# Designing against a chorismate mutase domain: a two-helix grip on one helix and its loop

## The target and its site

The target is a chorismate mutase domain-containing protein from a Clostridiales bacterium, and the sequence used here may be one domain of it. Chorismate mutases convert chorismate to prephenate on the route to phenylalanine and tyrosine.

Target sequence: MNKLDVLRKDIDLLDKEICELLLNRFAVVKEIGEVKKKEGLPVTNAGREALVLEKVRAAAVNVEEKNALESVYRAVIAASKKLEE

The binder is a 94-residue minibinder.

Starting binder sequence: SRLKAIRQMLENLAGAFAIIQRDIDEAEENGEPLDPQTIAWKLEDLSAAEKNLDEYEKMIEAEPPSEETEELLETVAELKAKKDELREILKKLQ

A model of the two together, with the target as the first chain:
Amino acid sequence: MNKLDVLRKDIDLLDKEICELLLNRFAVVKEIGEVKKKEGLPVTNAGREALVLEKVRAAAVNVEEKNALESVYRAVIAASKKLEE
Amino acid sequence: SRLKAIRQMLENLAGAFAIIQRDIDEAEENGEPLDPQTIAWKLEDLSAAEKNLDEYEKMIEAEPPSEETEELLETVAELKAKKDELREILKKLQ
């Protein structure tokens, strides 16, 4: 097995873990949505979303990685909102 | 209570605006402009914040009037003004 094949298998394992974490996150978001409905809490939370994205960016040092993480996480939040509805 | 939840949401918006202001200030101090994608995202976030502020205002107005509702409405007005200020700065940086 050459170096490229080994690295591709490493990516496949990481993708599996990422999917599991995302599904767990979606489950929590659905529960948050139900609590909000039950307690009559506000539907939208742009302020919290901005704070979450700031923490996501802080995980990286360089701007390119900060922007890459933010781009990905904005999609995660958008998908989560649809599931929360 | 709903007013406590609204207060927390307003505090979160204030924090978000502080982050935008910080990023603008740091870019100016360092002489390194914010990249175009970051500016676009911040403008989108300010538009979303505008919708939230309108919604929170209506929710506060639906509650019995009190000193707390008056304070929260003042906070909404201050955040709307800050939102407009930040939007204008970001448009100039585009």

Everything below, structures and outcomes alike, comes from computation; no assay has tested any of these designs.

The site combines a loop, Gly40 to Asn45, with helical residues running from Ala46 through Leu51 and Glu54 to Asn67, Glu70, Ser71 and Arg74. It offers a proline (Pro42), small residues (Ala46, Gly47), an acid (Glu54) and two bases (Arg48, Arg74).

The starting binder meets it with two helices. On helix 1, Met9 rests against Pro42, Asn12 and Leu13 cover the Ala46 to Leu51 stretch, Ile19 lies against Glu54, and Arg22 forms a salt bridge with Glu54. On helix 2, Trp41 covers Glu70, Ser71 and Arg74, Asp45 pairs with Arg74, Asn52 hydrogen-bonds to the backbone of Ala46, and Met59 meets Pro42. This design is the first incumbent.

## Around Gly47, Glu54 and Pro42

Trial 1 makes two changes on helix 1, L13I and I19H. Predicted binding is reduced, and the incumbent stays. Leu13 packs against target Ala46 and Gly47; Ile13 keeps only light contact with Asn45 and Gly47. His19 still lies against Glu54 and adds a hydrogen bond to it. Elsewhere, Met9's backbone and the Tyr56 side chain each gain a hydrogen bond to Asn45. A plausible reason for the loss is that the packing given up at position 13 is not replaced by packing elsewhere.

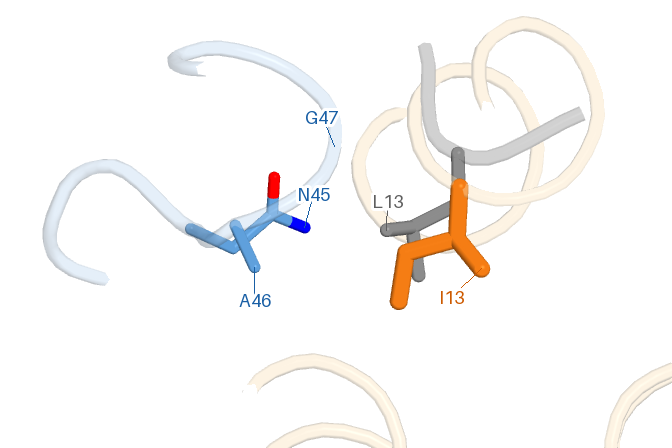
L13I beside target residues Asn45, Ala46 and Gly47, with the old side chain in gray, the new one in orange and the target in blue. Each close-up shows one of several predicted models, with close polar atoms joined by dashes; the text counts only contacts that most of the models share.

Trial 2 pairs R22E on helix 1 with Y56W on helix 2. The combination is computed to be unfavorable, so the incumbent is retained. Arg22 holds target Glu54 in a salt bridge; Glu22 makes no lasting contact. Trp56 packs against Pro42, where Tyr56 had only light contact with Pro42, Thr44 and Asn45. The likely cost is electrostatic, since an acid at 22 cannot pair with an acid on the target.

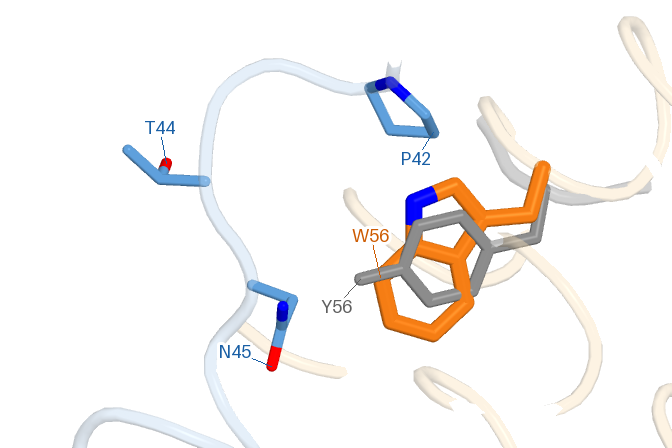
Y56W beside target residues Pro42, Thr44 and Asn45.

Trial 3 brings I19H together with Y56S. The modelled interaction gets weaker, and the incumbent holds. His19 packs against target Glu54 much as Ile19 did. Ser56, however, loses the light contacts that Tyr56 makes with Pro42, Thr44 and Asn45. Serine is probably too small to replace the tyrosine ring, though the two changes are not separated here.

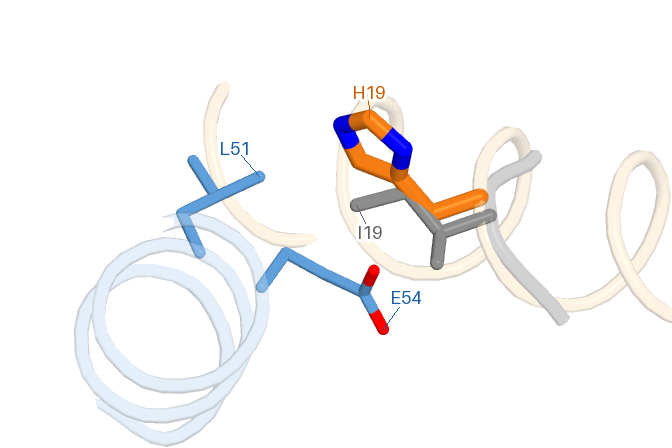
I19H beside target residues Leu51 and Glu54.

Trial 4 tests I19L on helix 1 and D35Q in the binder's loop. Predicted binding is essentially unchanged, and the incumbent is kept. Leu19 packs against target Glu54 as Ile19 does, which is unsurprising for two greasy side chains of equal size. Gln35 forms a hydrogen bond to Asn67, where Asp35 had only slight contact. That extra bond brings no visible gain in the prediction.

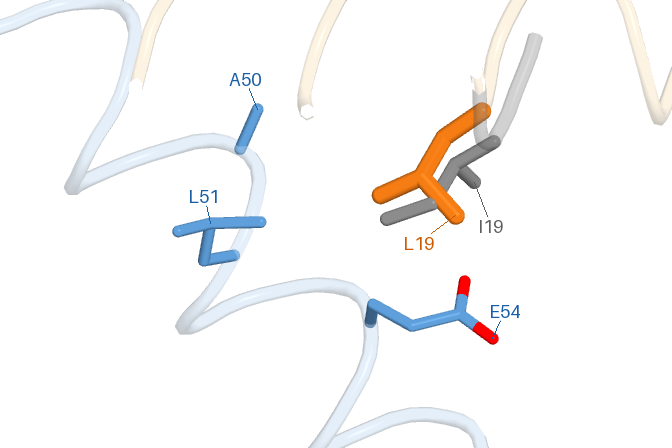
I19L beside target residues Ala50, Leu51 and Glu54.

## The stretch from Asn45 to Leu51

Trial 5 changes both helices where they face the target's small residues: L13Q on helix 1 and A49M on helix 2. Predicted binding is improved, and the double variant becomes the incumbent. Gln13 gives up Leu13's packing on Ala46 and keeps light contact with Gly47. Met49 takes over, packing against both Ala46 and Gly47, where Ala49 only grazed Ala46. Asn12 also gains contact with Arg48. The longer methionine may compensate for the lost leucine, but the pair was tried only together.

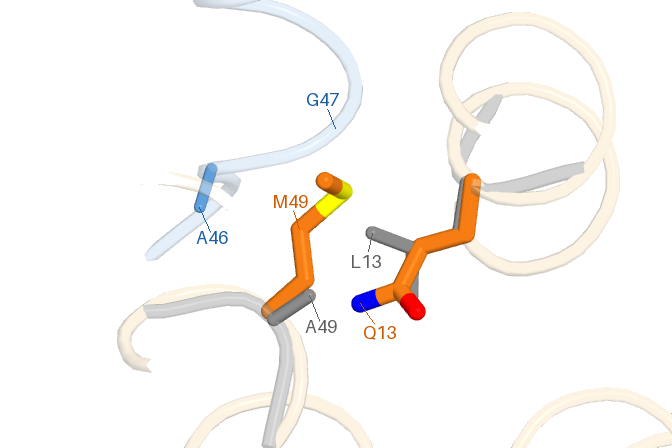
L13Q and A49M beside target residues Ala46 and Gly47.

Trial 6 adds N12D on helix 1 and M59L on helix 2. The result is computed to be favorable, and this design replaces the incumbent. Asp12 keeps Asn12's packing against target Gly47, Arg48 and Leu51, and gains a hydrogen bond to Asn45. Leu59 packs against Pro42 just as Met59 did. The new polar contact at 12 is the clearest difference and may account for some of the gain, although M59L cannot be ruled out as a contributor.

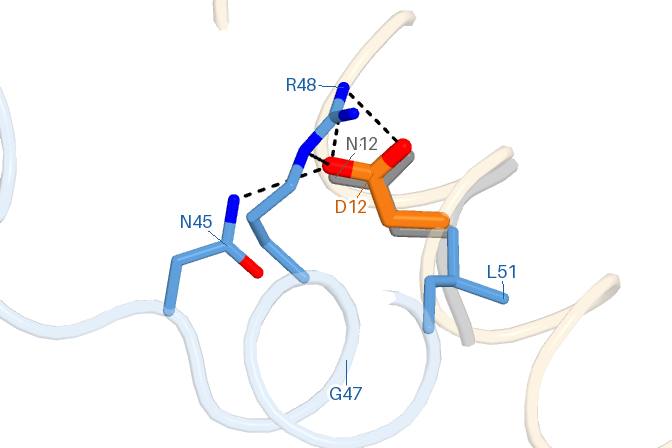
N12D beside target residues Asn45, Gly47, Arg48 and Leu51.

Trial 7 introduces A16K on helix 1 and D45T on helix 2. Predicted binding falls by a large margin, and the incumbent remains. In the incumbent, Ala16 sits lightly against target Gly47, Ala50 and Leu51, while Asp45 pairs with Arg74. For the variant, the model finds no placement it can trust, so there are no new contacts to interpret. A long, charged lysine in place of a tiny alanine is one possible cause; losing the acid that faces Arg74 is another.

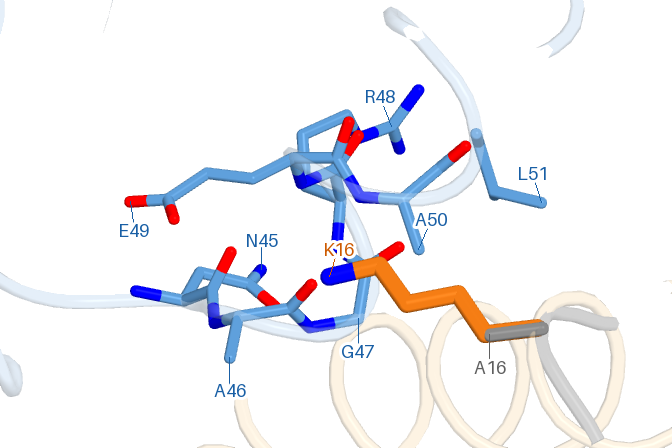
A16K laid onto the earlier design's pose, beside target residues Asn45 to Leu51.

## From Arg74 to the Pro42 loop

Trial 8 combines D35E in the binder's loop with W41F on helix 2. The modelled interaction gets weaker, and the incumbent stays in place. Glu35 touches target Asn67 as lightly as Asp35 did. Phe41 still packs against Glu70 and Arg74 but no longer reaches Ser71. The smaller aromatic ring probably covers less of this surface than tryptophan.

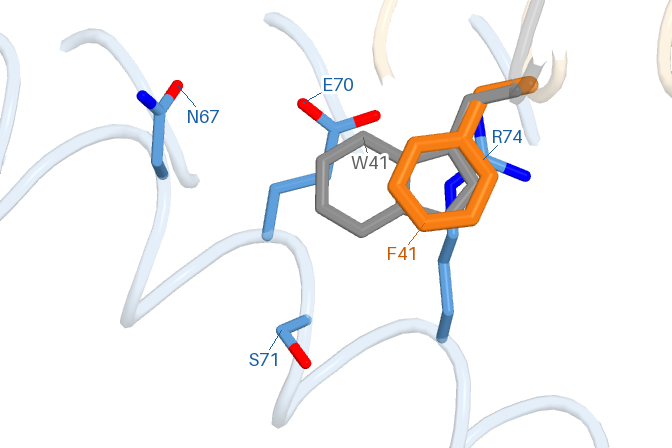
W41F beside target residues Asn67, Glu70, Ser71 and Arg74.

Trial 9 pairs R22L on helix 1 with E55R on helix 2. This is predicted to bind less well, so nothing is carried forward. Leu22 has no charge with which to hold target Glu54, and the salt bridge disappears. Arg55 packs against Pro42, where Glu55 made light contact with Pro42 and Thr44. Asp12 also loses its hydrogen bond to Asn45. The missing charge pair is a reasonable explanation, but the lost bond at 12 may matter too.

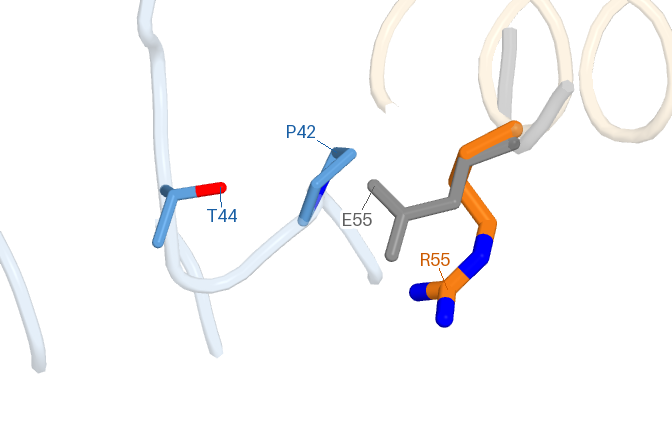
E55R beside target residues Pro42 and Thr44.

Trial 10 makes two changes on helix 1, M9F and A27S. Predicted binding is improved, and the pair becomes the incumbent. Met9 packs against target Pro42; Phe9 packs against Asn45 instead. Nearby, Gln13 gains hydrogen bonds to Asn45 and to the backbone of Gly47, and Ala16 now packs against Gly47, while Asp12 gives up its own contact with Gly47. Residue 27 has no steady target contact before or after. The added polar contacts may explain the gain, but the trial does not isolate M9F from A27S.

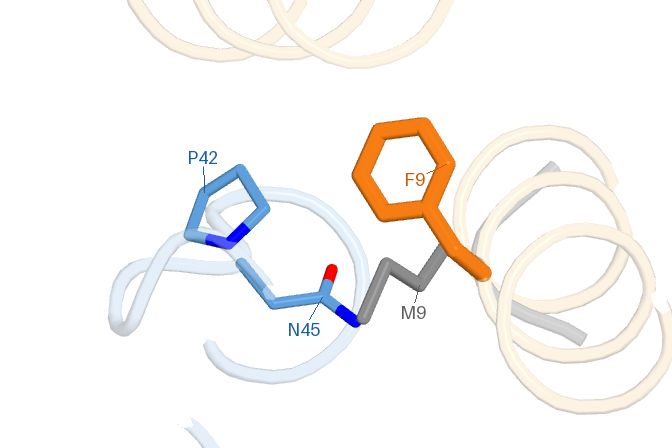
M9F beside target residues Pro42 and Asn45.

Trial 11 places D45Q and Y56S on helix 2. The prediction is much worse, and the incumbent survives. Asp45's salt bridge with target Arg74 is gone; uncharged Gln45 packs against Ala50 instead. Glu44 forms its own salt bridge with Arg74, and Trp41 gains contact with Asn67. Ser56 loses the packing of Tyr56 on Pro42. Gln13's two hydrogen bonds and one from Asn52 to Thr44 also vanish. So many losses suggest a disturbed interface, and they cannot be assigned to one change.

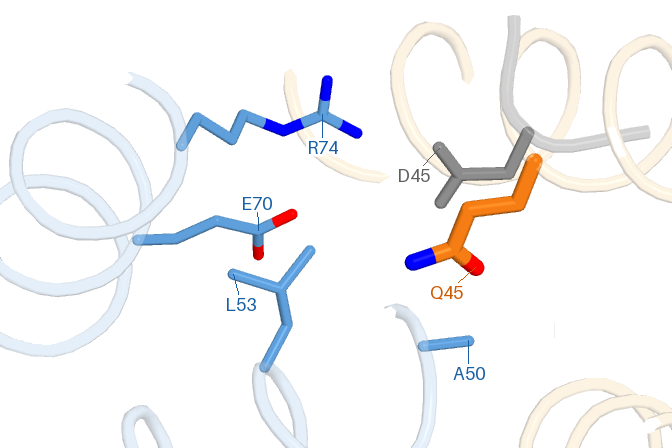
D45Q beside target residues Ala50, Leu53, Glu70 and Arg74.

Trial 12 tests D35I in the binder's loop with W41R on helix 2. The pair is computed to be unfavorable, and the incumbent is unchanged. Asp35 hydrogen-bonds to target Asn67 in the incumbent; Ile35 makes no steady contact. Arg41 packs against Arg74 but loses Trp41's contact with Glu70 and Ser71, and the Asp45 salt bridge disappears. Arg2 gains a hydrogen bond to the backbone of Glu39, and Asn52 shifts its hydrogen bond to the backbone of Thr44 and packs there. Placing positive charge beside Arg74 probably contributes to the loss.

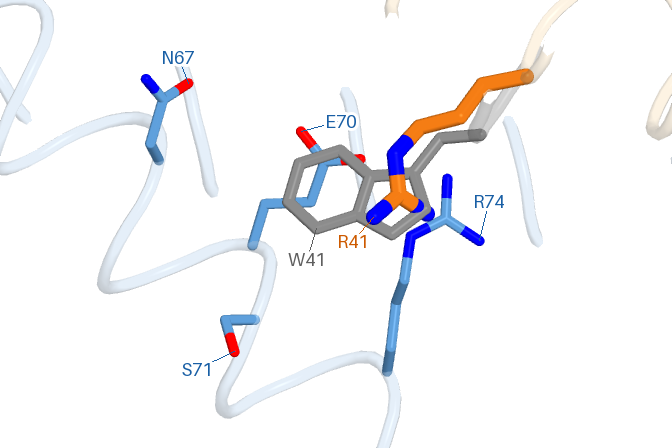
W41R beside target residues Asn67, Glu70, Ser71 and Arg74.

## Asn45, Arg48 and their surroundings

Trial 13 changes D12V on helix 1 and E55D on helix 2. Predicted binding drops sharply, and the incumbent stands. Asp12 has a hydrogen bond to target Asn45, a salt bridge with Arg48, and packing on Arg48 and Leu51. Val12 packs against Gly47 and Arg48 but can form neither polar contact through its side chain. Gln13 also loses its bond to the backbone of Gly47. Asp55 still packs against Pro42, so the contacts point more toward position 12, without proving it.

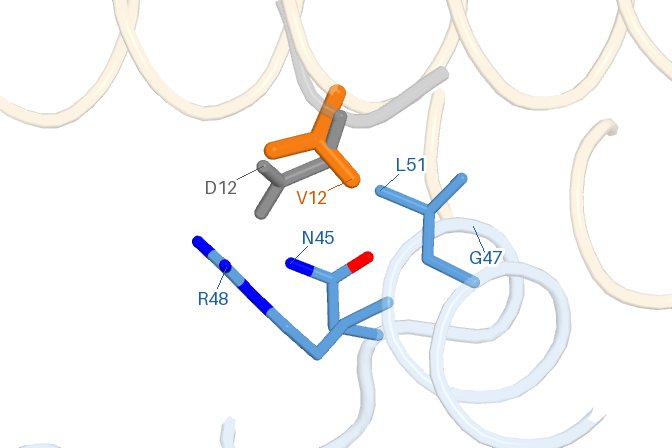
D12V beside target residues Asn45, Gly47, Arg48 and Leu51.

Trial 14 joins R22E on helix 1 to E55K on helix 2. The modelled interaction is weakened, and the incumbent is kept. Arg22's salt bridge with target Glu54 is lost, and Glu22 finds no steady partner. Lys55 packs against Pro42, as Glu55 does. The reversed charge at 22 is again the likeliest visible cause, though the effect of E55K alone is unknown.

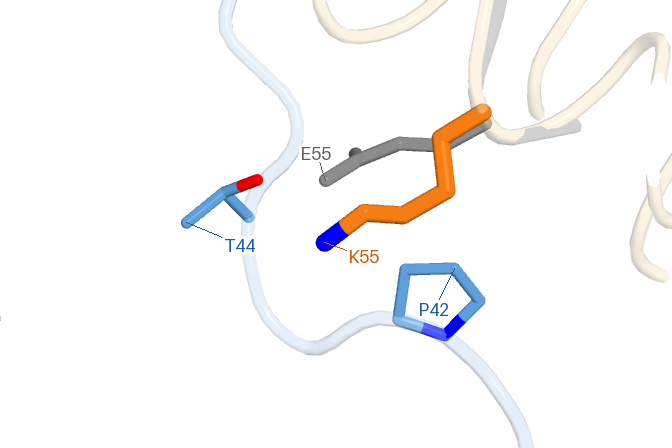
E55K beside target residues Pro42 and Thr44.

Trial 15 applies M49A and E55Q, both on helix 2. Predicted binding is reduced, so the incumbent carries on. Ala49 keeps only slight contact with target Ala46, losing Met49's packing on Ala46 and Gly47. Gln55 still packs against Pro42. Asp12 and Gln13 lose their hydrogen bonds to Asn45, and Asn52 exchanges its bond to Thr44 for one to that residue's backbone. Phe9 gains contact with Leu41, and Asp12 with Gly47. The short alanine probably leaves the small-residue surface less well covered.

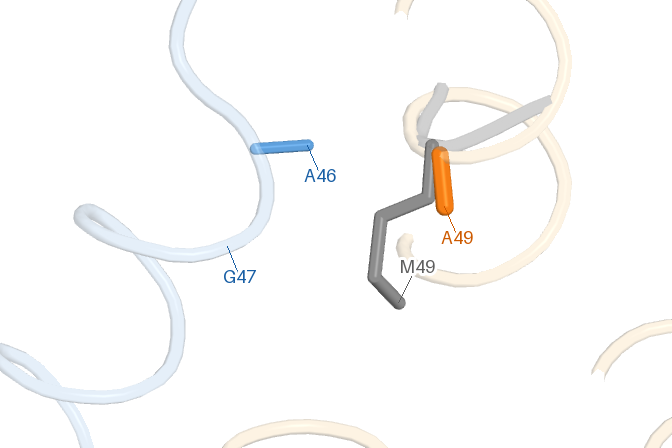
M49A beside target residues Ala46 and Gly47.

Trial 16 makes G15A on helix 1 and N52D on helix 2. The outcome is again a weaker predicted interaction, and the incumbent is not replaced. Ala15 packs against target Leu51, which Gly15 only brushes. Asp52 keeps Asn52's hydrogen bonds to Thr44 and to the backbone of Ala46, and adds packing on Thr44. Yet Asp12 loses its hydrogen bond to Asn45 and its packing on Arg48, and Gln13 loses its bond to Asn45. Those losses may outweigh the local gains; which change causes them is unclear.

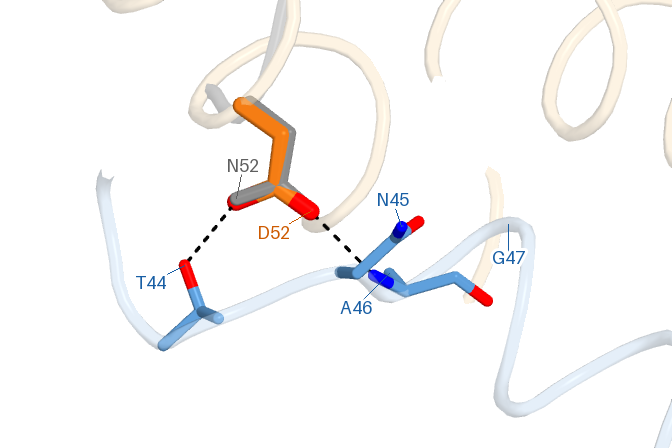
N52D beside target residues Thr44, Asn45, Ala46 and Gly47.

Trial 17 puts D12E and A16R on helix 1. Predicted binding is far worse, and the incumbent stays. Asp12 gives up a position with a hydrogen bond to target Asn45 and a salt bridge with Arg48; Ala16 gives up close packing on Gly47. The model reaches no reliable arrangement for the variant, so its contacts explain nothing directly. Arginine's bulk and charge may be poorly suited to alanine's place, but the longer acid at 12 could also contribute.

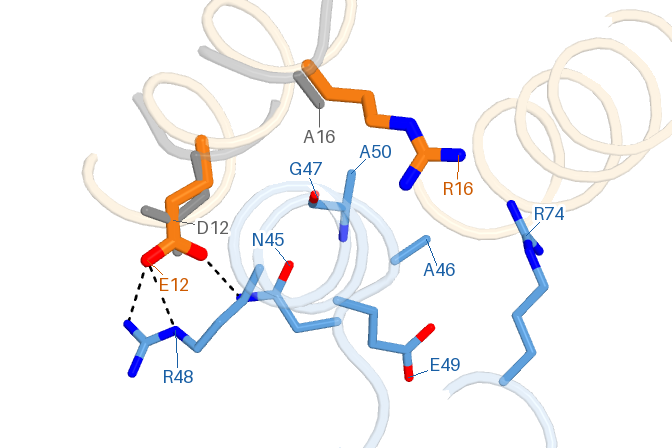
D12E and A16R beside target residues Asn45 to Ala50 and Arg74.

The overall best is therefore the design from trial 10, predicted to bind far better than the start. It carries M9F, N12D, L13Q, A27S, A49M and M59L.

Final binder sequence: SRLKAIRQFLEDQAGAFAIIQRDIDESEENGEPLDPQTIAWKLEDLSAMEKNLDEYEKLIEAEPPSEETEELLETVAELKAKKDELREILKKLQ

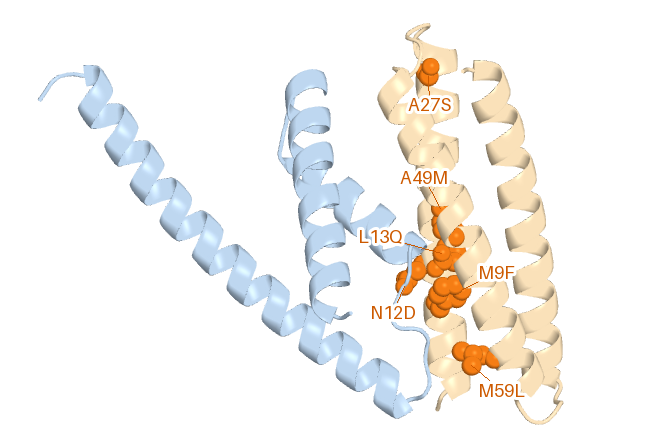
The whole final complex, with the target in pale blue, the binder in pale orange and the side chains that differ from the start as orange spheres.

## What this target wants from a binder

The predictions favor a binder that matches charges at the edges and fits closely around the small residues. At position 22, keep arginine for target Glu54: both glutamate and leucine lose the salt bridge and accompany weaker predictions. At 45, keep aspartate for Arg74; threonine and glutamine both appear in much weaker designs. At 41, the broad ring of tryptophan is favored over phenylalanine or arginine.

Around Asn45 to Leu51, aspartate at 12 is the preferred choice, able to engage both Asn45 and Arg48. Valine and glutamate there both coincide with large losses, so neither packing nor negative charge alone seems sufficient. Glutamine at 13 works alongside methionine at 49, which covers Ala46 and Gly47. Keep 16 small: lysine and arginine both appear in designs without a reliable pose.

Near the Pro42 loop, phenylalanine at 9 and leucine at 59 belong to the best design, as does tyrosine at 56, where serine loses contact. Glutamate at 55 is the safe default, since none of its replacements accompanies a gain. Position 19 tolerates leucine in a neutral pair, and a polar residue at 35 can reach Asn67. Because every trial changes two residues, these are preferences to test singly, not settled rules.